Designing a minibinder against the chaperone protein PapD

The target was the chaperone protein PapD from Achromobacter pulmonis.

Target sequence: MVRSGESPRGPRPRTKLFLRPAELAARGEAVPEQTLQARTDGHTLTLKNASPYYVTVLWLGTDRKQRLPGFDTPVMLAPRSEQTLKAVLPASAGQLMLGNVDDYGGLRMNRYRCEAGLCVFQERTGD

Starting binder sequence: MKIRIYEIEAEAPYTSDKQVYPLNVNVDDDDKLYRVHVELVKGEPPKVYDENGKDISDKFEVIII

Backbone model:
Amino acid sequence: MVRSGESPRGPRPRTKLFLRPAELAARGEAVPEQTLQARTDGHTLTLKNASPYYVTVLWLGTDRKQRLPGFDTPVMLAPRSEQTLKAVLPASAGQLMLGNVDDYGGLRMNRYRCEAGLCVFQERTGD
Amino acid sequence: MKIRIYEIEAEAPYTSDKQVYPLNVNVDDDDKLYRVHVELVKGEPPKVYDENGKDISDKFEVIII
Repeated sequence: MVRSGESPRGPRPRTKLFLRPAELAARGEAVPEQTLQARTDGHTLTLKNASPYYVTVLWLGTDRKQRLPGFDTPVMLAPRSEQTLKAVLPASAGQLMLGNVDDYGGLRMNRYRCEAGLCVFQERTGD
Repeated sequence: MKIRIYEIEAEAPYTSDKQVYPLNVNVDDDDKLYRVHVELVKGEPPKVYDENGKDISDKFEVIII
């Protein structure tokens, strides 16, 4: 959504604009969350975005009720990048719930199955 | 191909429903930057122009959130 302001000048919202190559757009619905991987050593959490899309992560938890300790603000993952967060995922965790932003600004909630500190996409869930 | 996100904190024109955003984009994996202009006009599809004013909108999809 693009926003415009009139005088008198007030606070201006930030607008995010993504410019996506047509070859990428032609692949159909963007589902970059399905290729995300999470890896933990018990102290930090590394998210790997192997996709050609930016991925904005709004939620990280072992469930839908409580955010991981240390995950306080949204994180944007650049295409084909890794980012190490201060968020703490227990090494014994069996799942990670990750919420990301779709092309319309809506929240997608996803479950990742975790084994030995590596979490891979399992399914999109309702929220 | 890479797309660089340009986070825009823009002052809207006081008298216009038209906004133009100059962006530097990476369209190749070699980190070469190309300058384009994204034109947003209320009620119209987004337009993308190269530095010479050529309409290259068919090369991109513009997503705004």

Every structure and outcome here came from computational prediction, so the effects on binding are informed guesses rather than measurements.

Round 1. From what the model said, E9D likely diminished binding a great deal. The binder's Glu9, on its first strand, had made no lasting contact with the target, yet with the shorter aspartate the binder could not be placed reliably. The contacts did not explain this, although aspartate generally suits strands poorly. The starting design remained the parent.

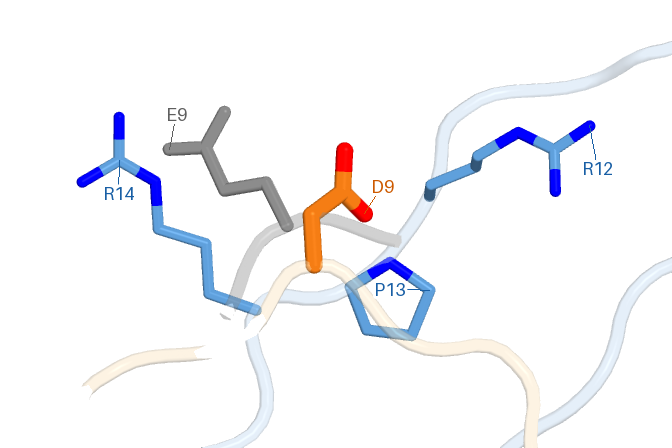
E9D laid onto the parent's pose near target Arg12, Pro13 and Arg14, with the old side chain gray, the new one orange and target residues blue. Only one of the repeated predictions is pictured each time, with dashes for its possible hydrogen bonds; the description keeps to bonds found in a majority of the models.

Round 2. According to the structural model, I3T+E7T+Q19T sharply decreased binding. In the parent, binder Ile3 had rested against target Pro21, binder Gln19 had hydrogen-bonded to the backbone of target Arg3, and binder Glu7 had lacked a steady partner. The variant found no trustworthy binding position, and we could not single out one threonine. All were dropped.

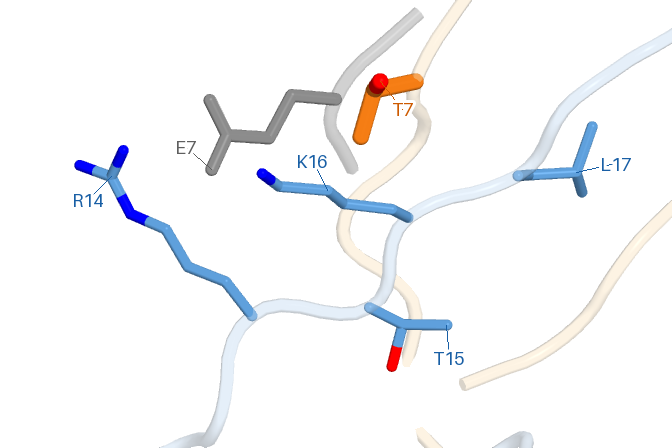
E7T laid onto the parent's pose, beside target Arg14, Thr15, Lys16 and Leu17.

Round 3. Under E9H, predicted binding was better. Where glutamate had been idle, the binder's His9 lay against target Phe18, Tyr54 and Met76, and the neighboring binder Ile8 reached target Leu19. A largely uncharged ring presumably suited that aromatic, greasy patch better than either acid tried here. This design became the parent.

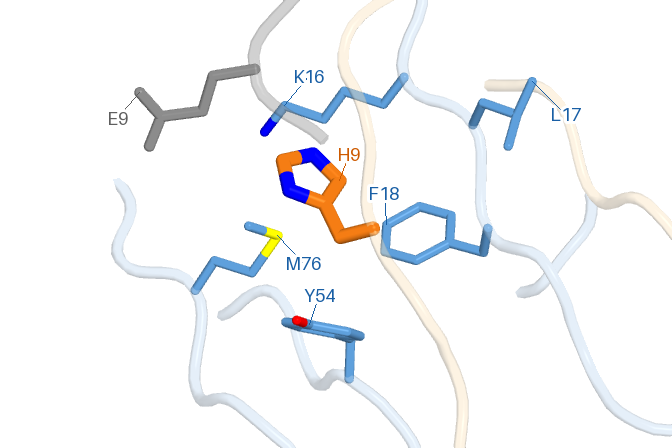
E9H with the old binder laid onto the new pose, among target Phe18, Tyr54 and Met76.

Round 4. For E11K+K59D+I65L, the takeaway was that modelled binding deteriorated severely. The binder's Glu11 had only grazed target Arg14 and Thr15, while its Lys59 had shared a backbone hydrogen bond with target Ala22. Its terminal Ile65 had paired with the backbone of target Lys16 and leaned on Phe18 and Val101. No dependable complex emerged, so the cause stayed unresolved and we kept the parent.

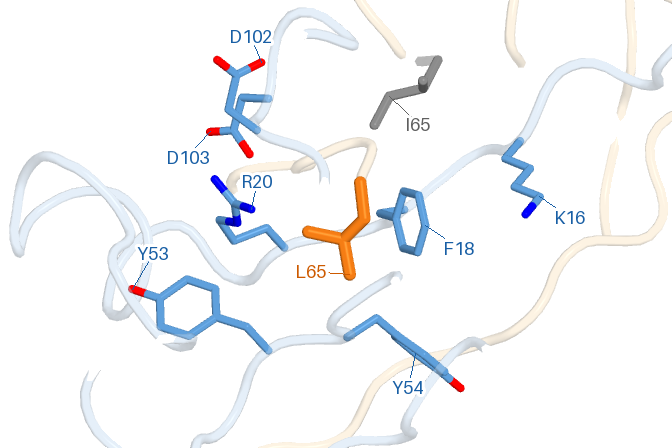
I65L laid onto the parent's pose, with target Lys16, Phe18, Asp102 and Asp103.

Round 5. The I5E substitution greatly boosted predicted affinity, and the pose shifted. The binder's Ile5, in the loop before its first strand, had touched target Glu23 and Leu24 and made a backbone hydrogen bond to Arg80. Glu5 instead formed a salt bridge with target Arg20, nestled against Phe18, Tyr53 and Tyr54, and hydrogen-bonded to the backbone at Pro52 and Tyr54.

Binder Ile3 took over the contacts with target Glu23 and Arg80, and binder Arg4 met target Pro52. Meanwhile binder Tyr6 left target Pro52 and Pro79, and binder Glu7 left target Arg20. The segment seemed to have slid along the target, plausibly anchored by the new charge pair. I5E was carried forward.

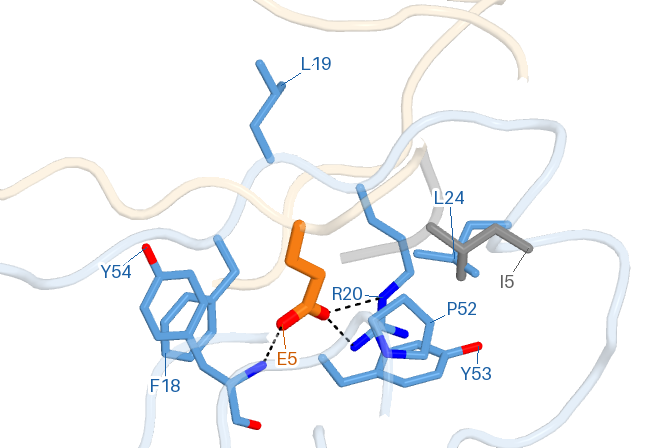
I5E with the old binder laid onto the new pose, among target Phe18, Arg20, Pro52, Tyr53 and Tyr54.

Round 6. With V62T in place, the binder was expected to bind about the same. On the binder's last strand, threonine touched target Leu17 just as valine had, probably because the two share a branched shape. Elsewhere, binder Ile8 gained contact with target Leu17, and binder Glu7 lost its salt bridge to target Lys16. The parent stood.

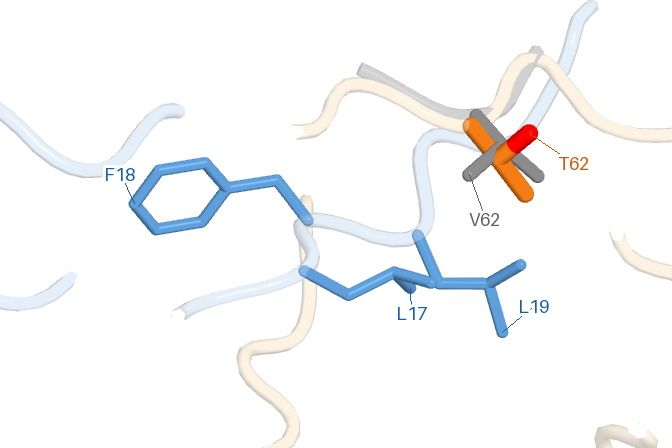
V62T beside target Leu17, Phe18 and Leu19.

Round 7. The model suggested that Y6G likely weakened binding considerably. Binder Gly6 kept the backbone hydrogen bond that Tyr6 had made with target Leu19. Binder Arg4, however, lost its hydrogen bond to target Tyr54, while binder Ile64 picked up target Val2. Glycine's flexibility may have loosened the start of the first strand. We kept tyrosine.

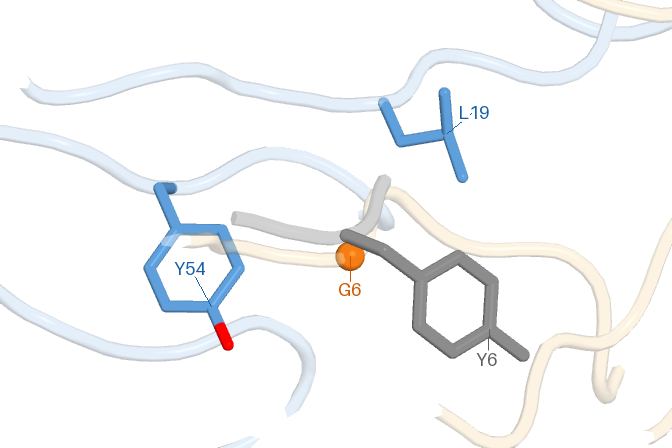
Y6G near target Leu19 and Tyr54.

Round 8. According to the prediction, E7D+P46D+F60L decreased binding steeply. Binder Glu7 had lain against target Phe18 and Tyr54 while forming a salt bridge with Lys16. Binder Phe60 had covered target Leu19, Arg20 and Pro21, and binder Pro46 had just brushed target Leu17. The variant could not be docked with any certainty. Shrinking the side chains at 7 and 60 may have mattered, but neither change was isolated, and the set was discarded.

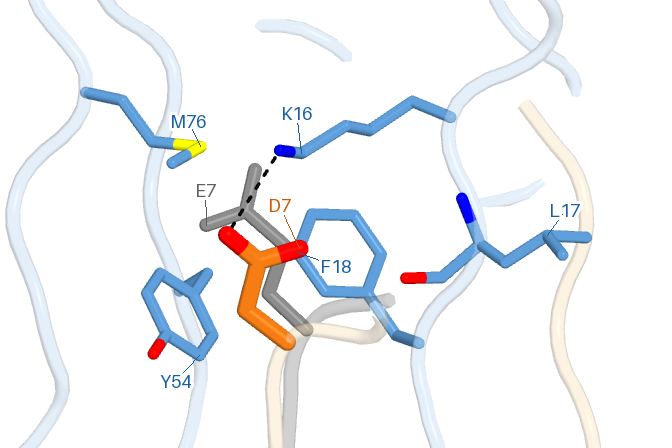
E7D beside target Lys16, Phe18, Tyr54 and Met76.

Round 9. Under A12I, computed binding was essentially unaffected. This binder loop position kept its backbone hydrogen bond and contact with target Pro13, and the larger side chain also reached Thr15. Binder Ile8 met target Leu17, but binder Glu61 drew near the similarly charged target Asp103. The extra contact brought no evident benefit, and the parent stayed.

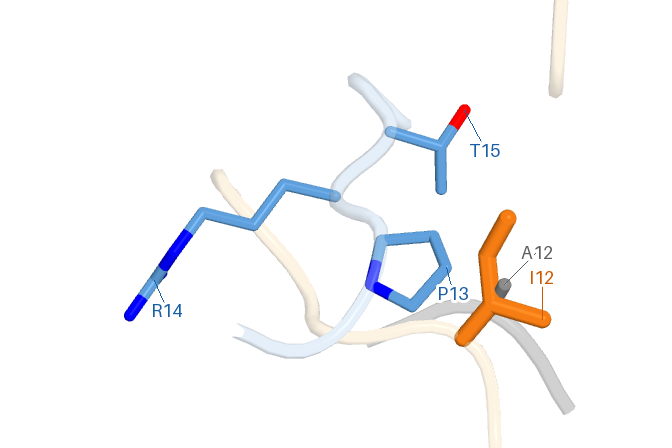
A12I alongside target Pro13, Arg14 and Thr15.

Round 10. The takeaway for E7L was that predicted binding improved. Binder Leu7 gave up glutamate's salt bridge with target Lys16, but still lay against Lys16, Phe18 and Tyr54 and now reached Met76. Binder Ile8 and Ile64 gained target Leu17 and Thr15, respectively, although binder Glu61 approached target Asp103. Covering this mostly nonpolar patch was apparently worth more than the charge pair. E7L joined the parent.

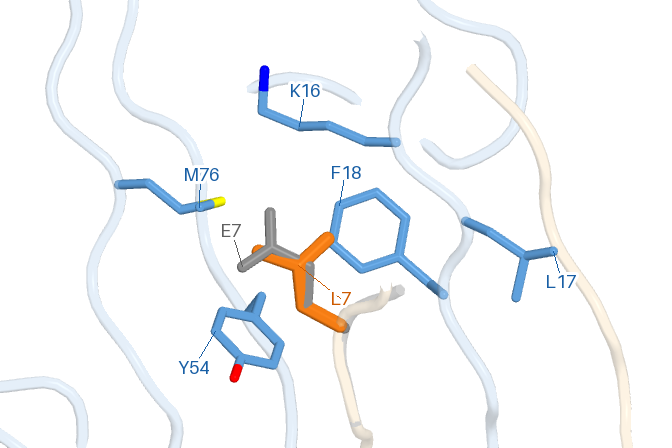
E7L among target Lys16, Phe18, Tyr54 and Met76.

Round 11. The D29E substitution compromised modelled affinity. Either acid in this binder loop formed a salt bridge with target Arg27. The losses came elsewhere: binder Glu11 parted from target Arg12, breaking a salt bridge, and binder Ile64 left target Thr15. The longer side chain may have nudged the binder, though the local contacts offered no explanation. Asp29 was retained.

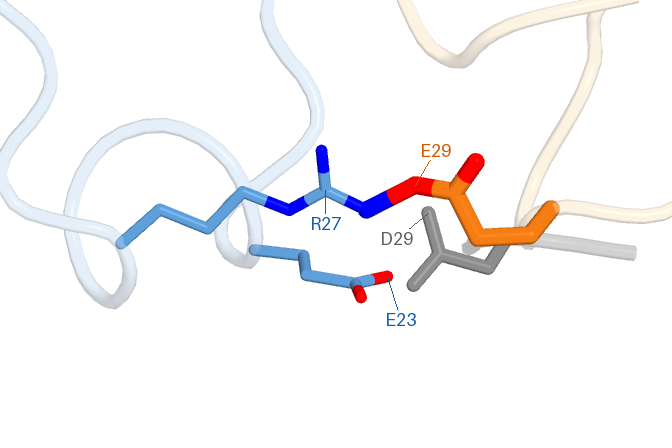
D29E near target Glu23 and Arg27.

Round 12. With I3E+F60S+V62T in place, the binder was predicted to bind far worse. Binder Ile3 had sat against target Pro21, Glu23 and Leu24, binder Phe60 against target Leu19, Arg20 and Pro21, and binder Val62 against target Leu17. No credible pose survived. V62T alone had been tolerated in an earlier parent, so suspicion fell on the other two, which removed nonpolar cover and risked putting an acid beside target Glu23. None was kept.

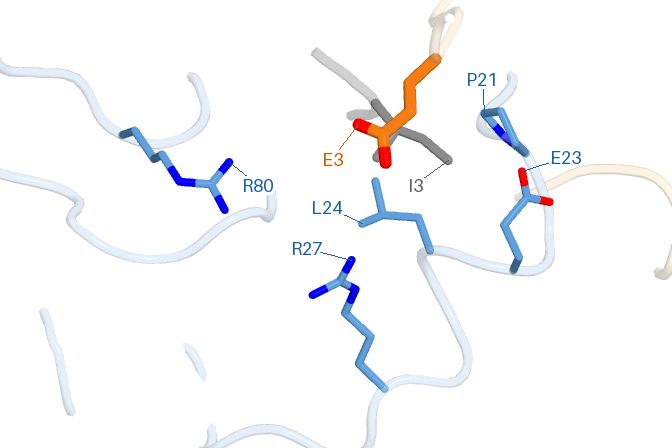
I3E with target Pro21, Glu23, Leu24 and Arg80.

Round 13. From what the model said, I65Q likely had little effect on binding. The binder's terminal residue kept its backbone hydrogen bonds to target Thr15 and Lys16 and its contact with Phe18. It traded contact with target Asp103 for a hydrogen bond to the backbone of Asp102, while binder Ile64 lost target Leu17. These changes seemed to cancel, and the parent was unchanged.

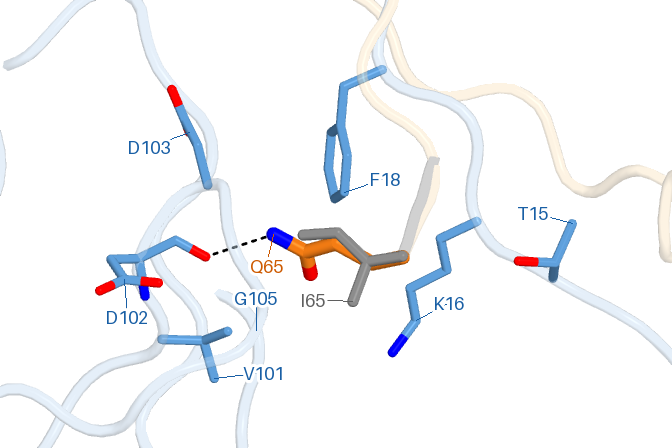
I65Q among target Thr15, Lys16, Phe18, Asp102 and Asp103.

Round 14. According to the structural model, L40T+F60V+I65L decreased binding. Binder Thr40 scarcely reached target Leu17, which leucine had covered. Binder Val60 held target Leu19 but let go of Arg20 and Pro21, and binder Leu65 lost target Asp103 and the hydrogen bond to Thr15. Binder Glu61 also lost its salt bridge to target Arg20. New contacts from binder Ile8 and Ala10 apparently could not offset the thinner coverage, though no single substitution could be blamed. We stayed with the parent.

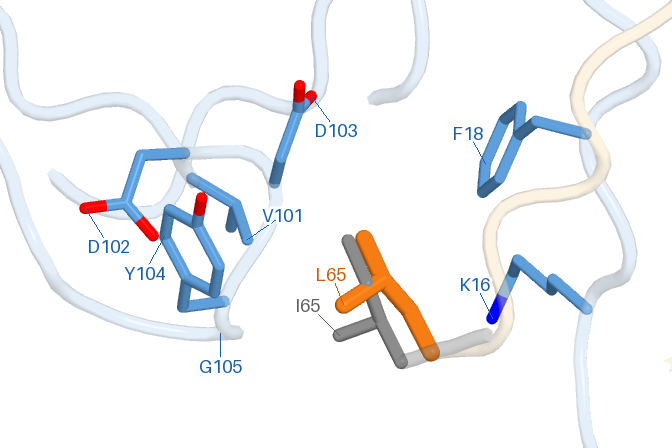
I65L beside target Lys16, Phe18, Val101 and Asp103.

Round 15. Under A10I, expected binding was about the same. Binder Ile10 preserved the backbone hydrogen bond with target Thr15 and added side-chain contact with Thr15 and Leu17, while binder His9 met target Lys16. But binder Ala12 came away from target Pro13, and binder Ile64 from target Thr15. It looked like an even exchange, and the parent stood.

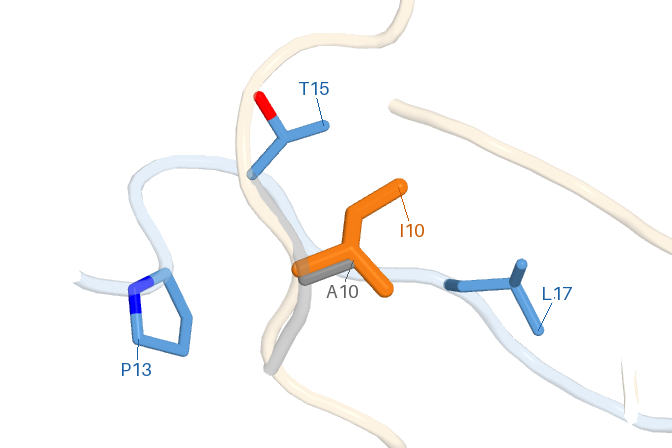
A10I near target Pro13, Thr15 and Leu17.

Round 16. For Y6S, the takeaway was that computed binding held steady. Binder Ser6 made the same backbone hydrogen bond with target Leu19 as tyrosine. The ring thus appeared dispensable, suggesting that glycine's cost in round 7 had come from backbone flexibility. The parent kept Tyr6.

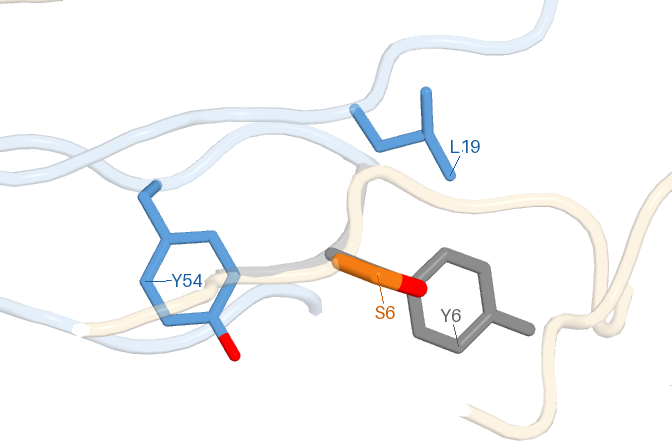
Y6S near target Leu19 and Tyr54.

Round 17. The A10I+D28Y+E61V combination boosted predicted affinity. Binder Ile10 again added contact with target Thr15 and Leu17, as binder Ala12 left target Pro13. In a binder loop, Asp28 had skimmed target Arg27, and Tyr28 only skimmed target Glu23. Binder Val61 kept the backbone hydrogen bond with target Arg20, shedding both glutamate's salt bridge to it and the unfavorable closeness to Asp103. Binder Val25 replaced binder Leu23 against target Leu19, and binder Lys2 neared the likewise positive target Arg80.

Since A10I alone had changed little, the gain probably involved the other substitutions. Relieved repulsion and valine's fondness for strands were plausible but untested reasons. All three were carried forward.

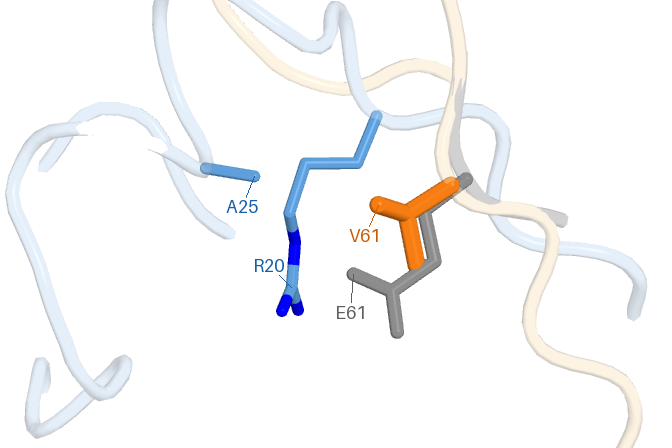
E61V beside target Arg20 and Ala25.

That last design was the best overall. It carried I5E+E7L+E9H+A10I+D28Y+E61V, had a confidently modelled interface, and was predicted to bind far better than the start.

Final binder sequence: MKIREYLIHIEAPYTSDKQVYPLNVNVYDDDKLYRVHVELVKGEPPKVYDENGKDISDKFVVIII

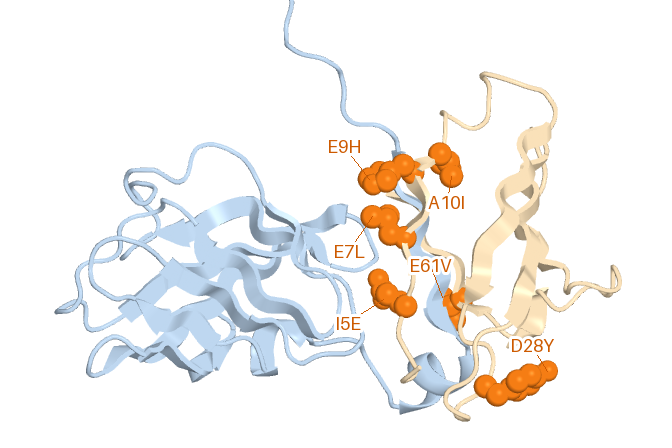
The final complex, with the target pale blue, the binder pale orange and side chains that differ from the start as orange spheres.

So what did this target want? The predictions favored a binder that flanked the target's Thr15 to Arg20 strand with two strands of its own, making backbone hydrogen bonds through binder positions 6, 8 and 10 and positions 61, 63 and 65. Nonpolar binder side chains covered target Leu17 from positions 8, 10, 40, 62 and 64, and target Leu19 from positions 25, 38 and 60.

On the binder, the clearest preferences were glutamate at 5, facing target Arg20, and leucine at 7, against target Phe18, Tyr54 and Met76. Histidine beat the acids at 9, though it finally touched only target Lys16. Aspartate beat glutamate at 29, opposite target Arg27. Binder Ile3 and Phe60 seemed worth preserving around target Pro21, and an uncharged residue seemed suitable at 61, though that evidence came from combined substitutions.

The predictions tolerated serine at binder position 6, isoleucine at 12, threonine at 62 and glutamine at 65. They argued against glycine at 6, aspartate at 9 and, less certainly, smaller or more polar replacements for the binder's Ile3, Leu40 and Phe60.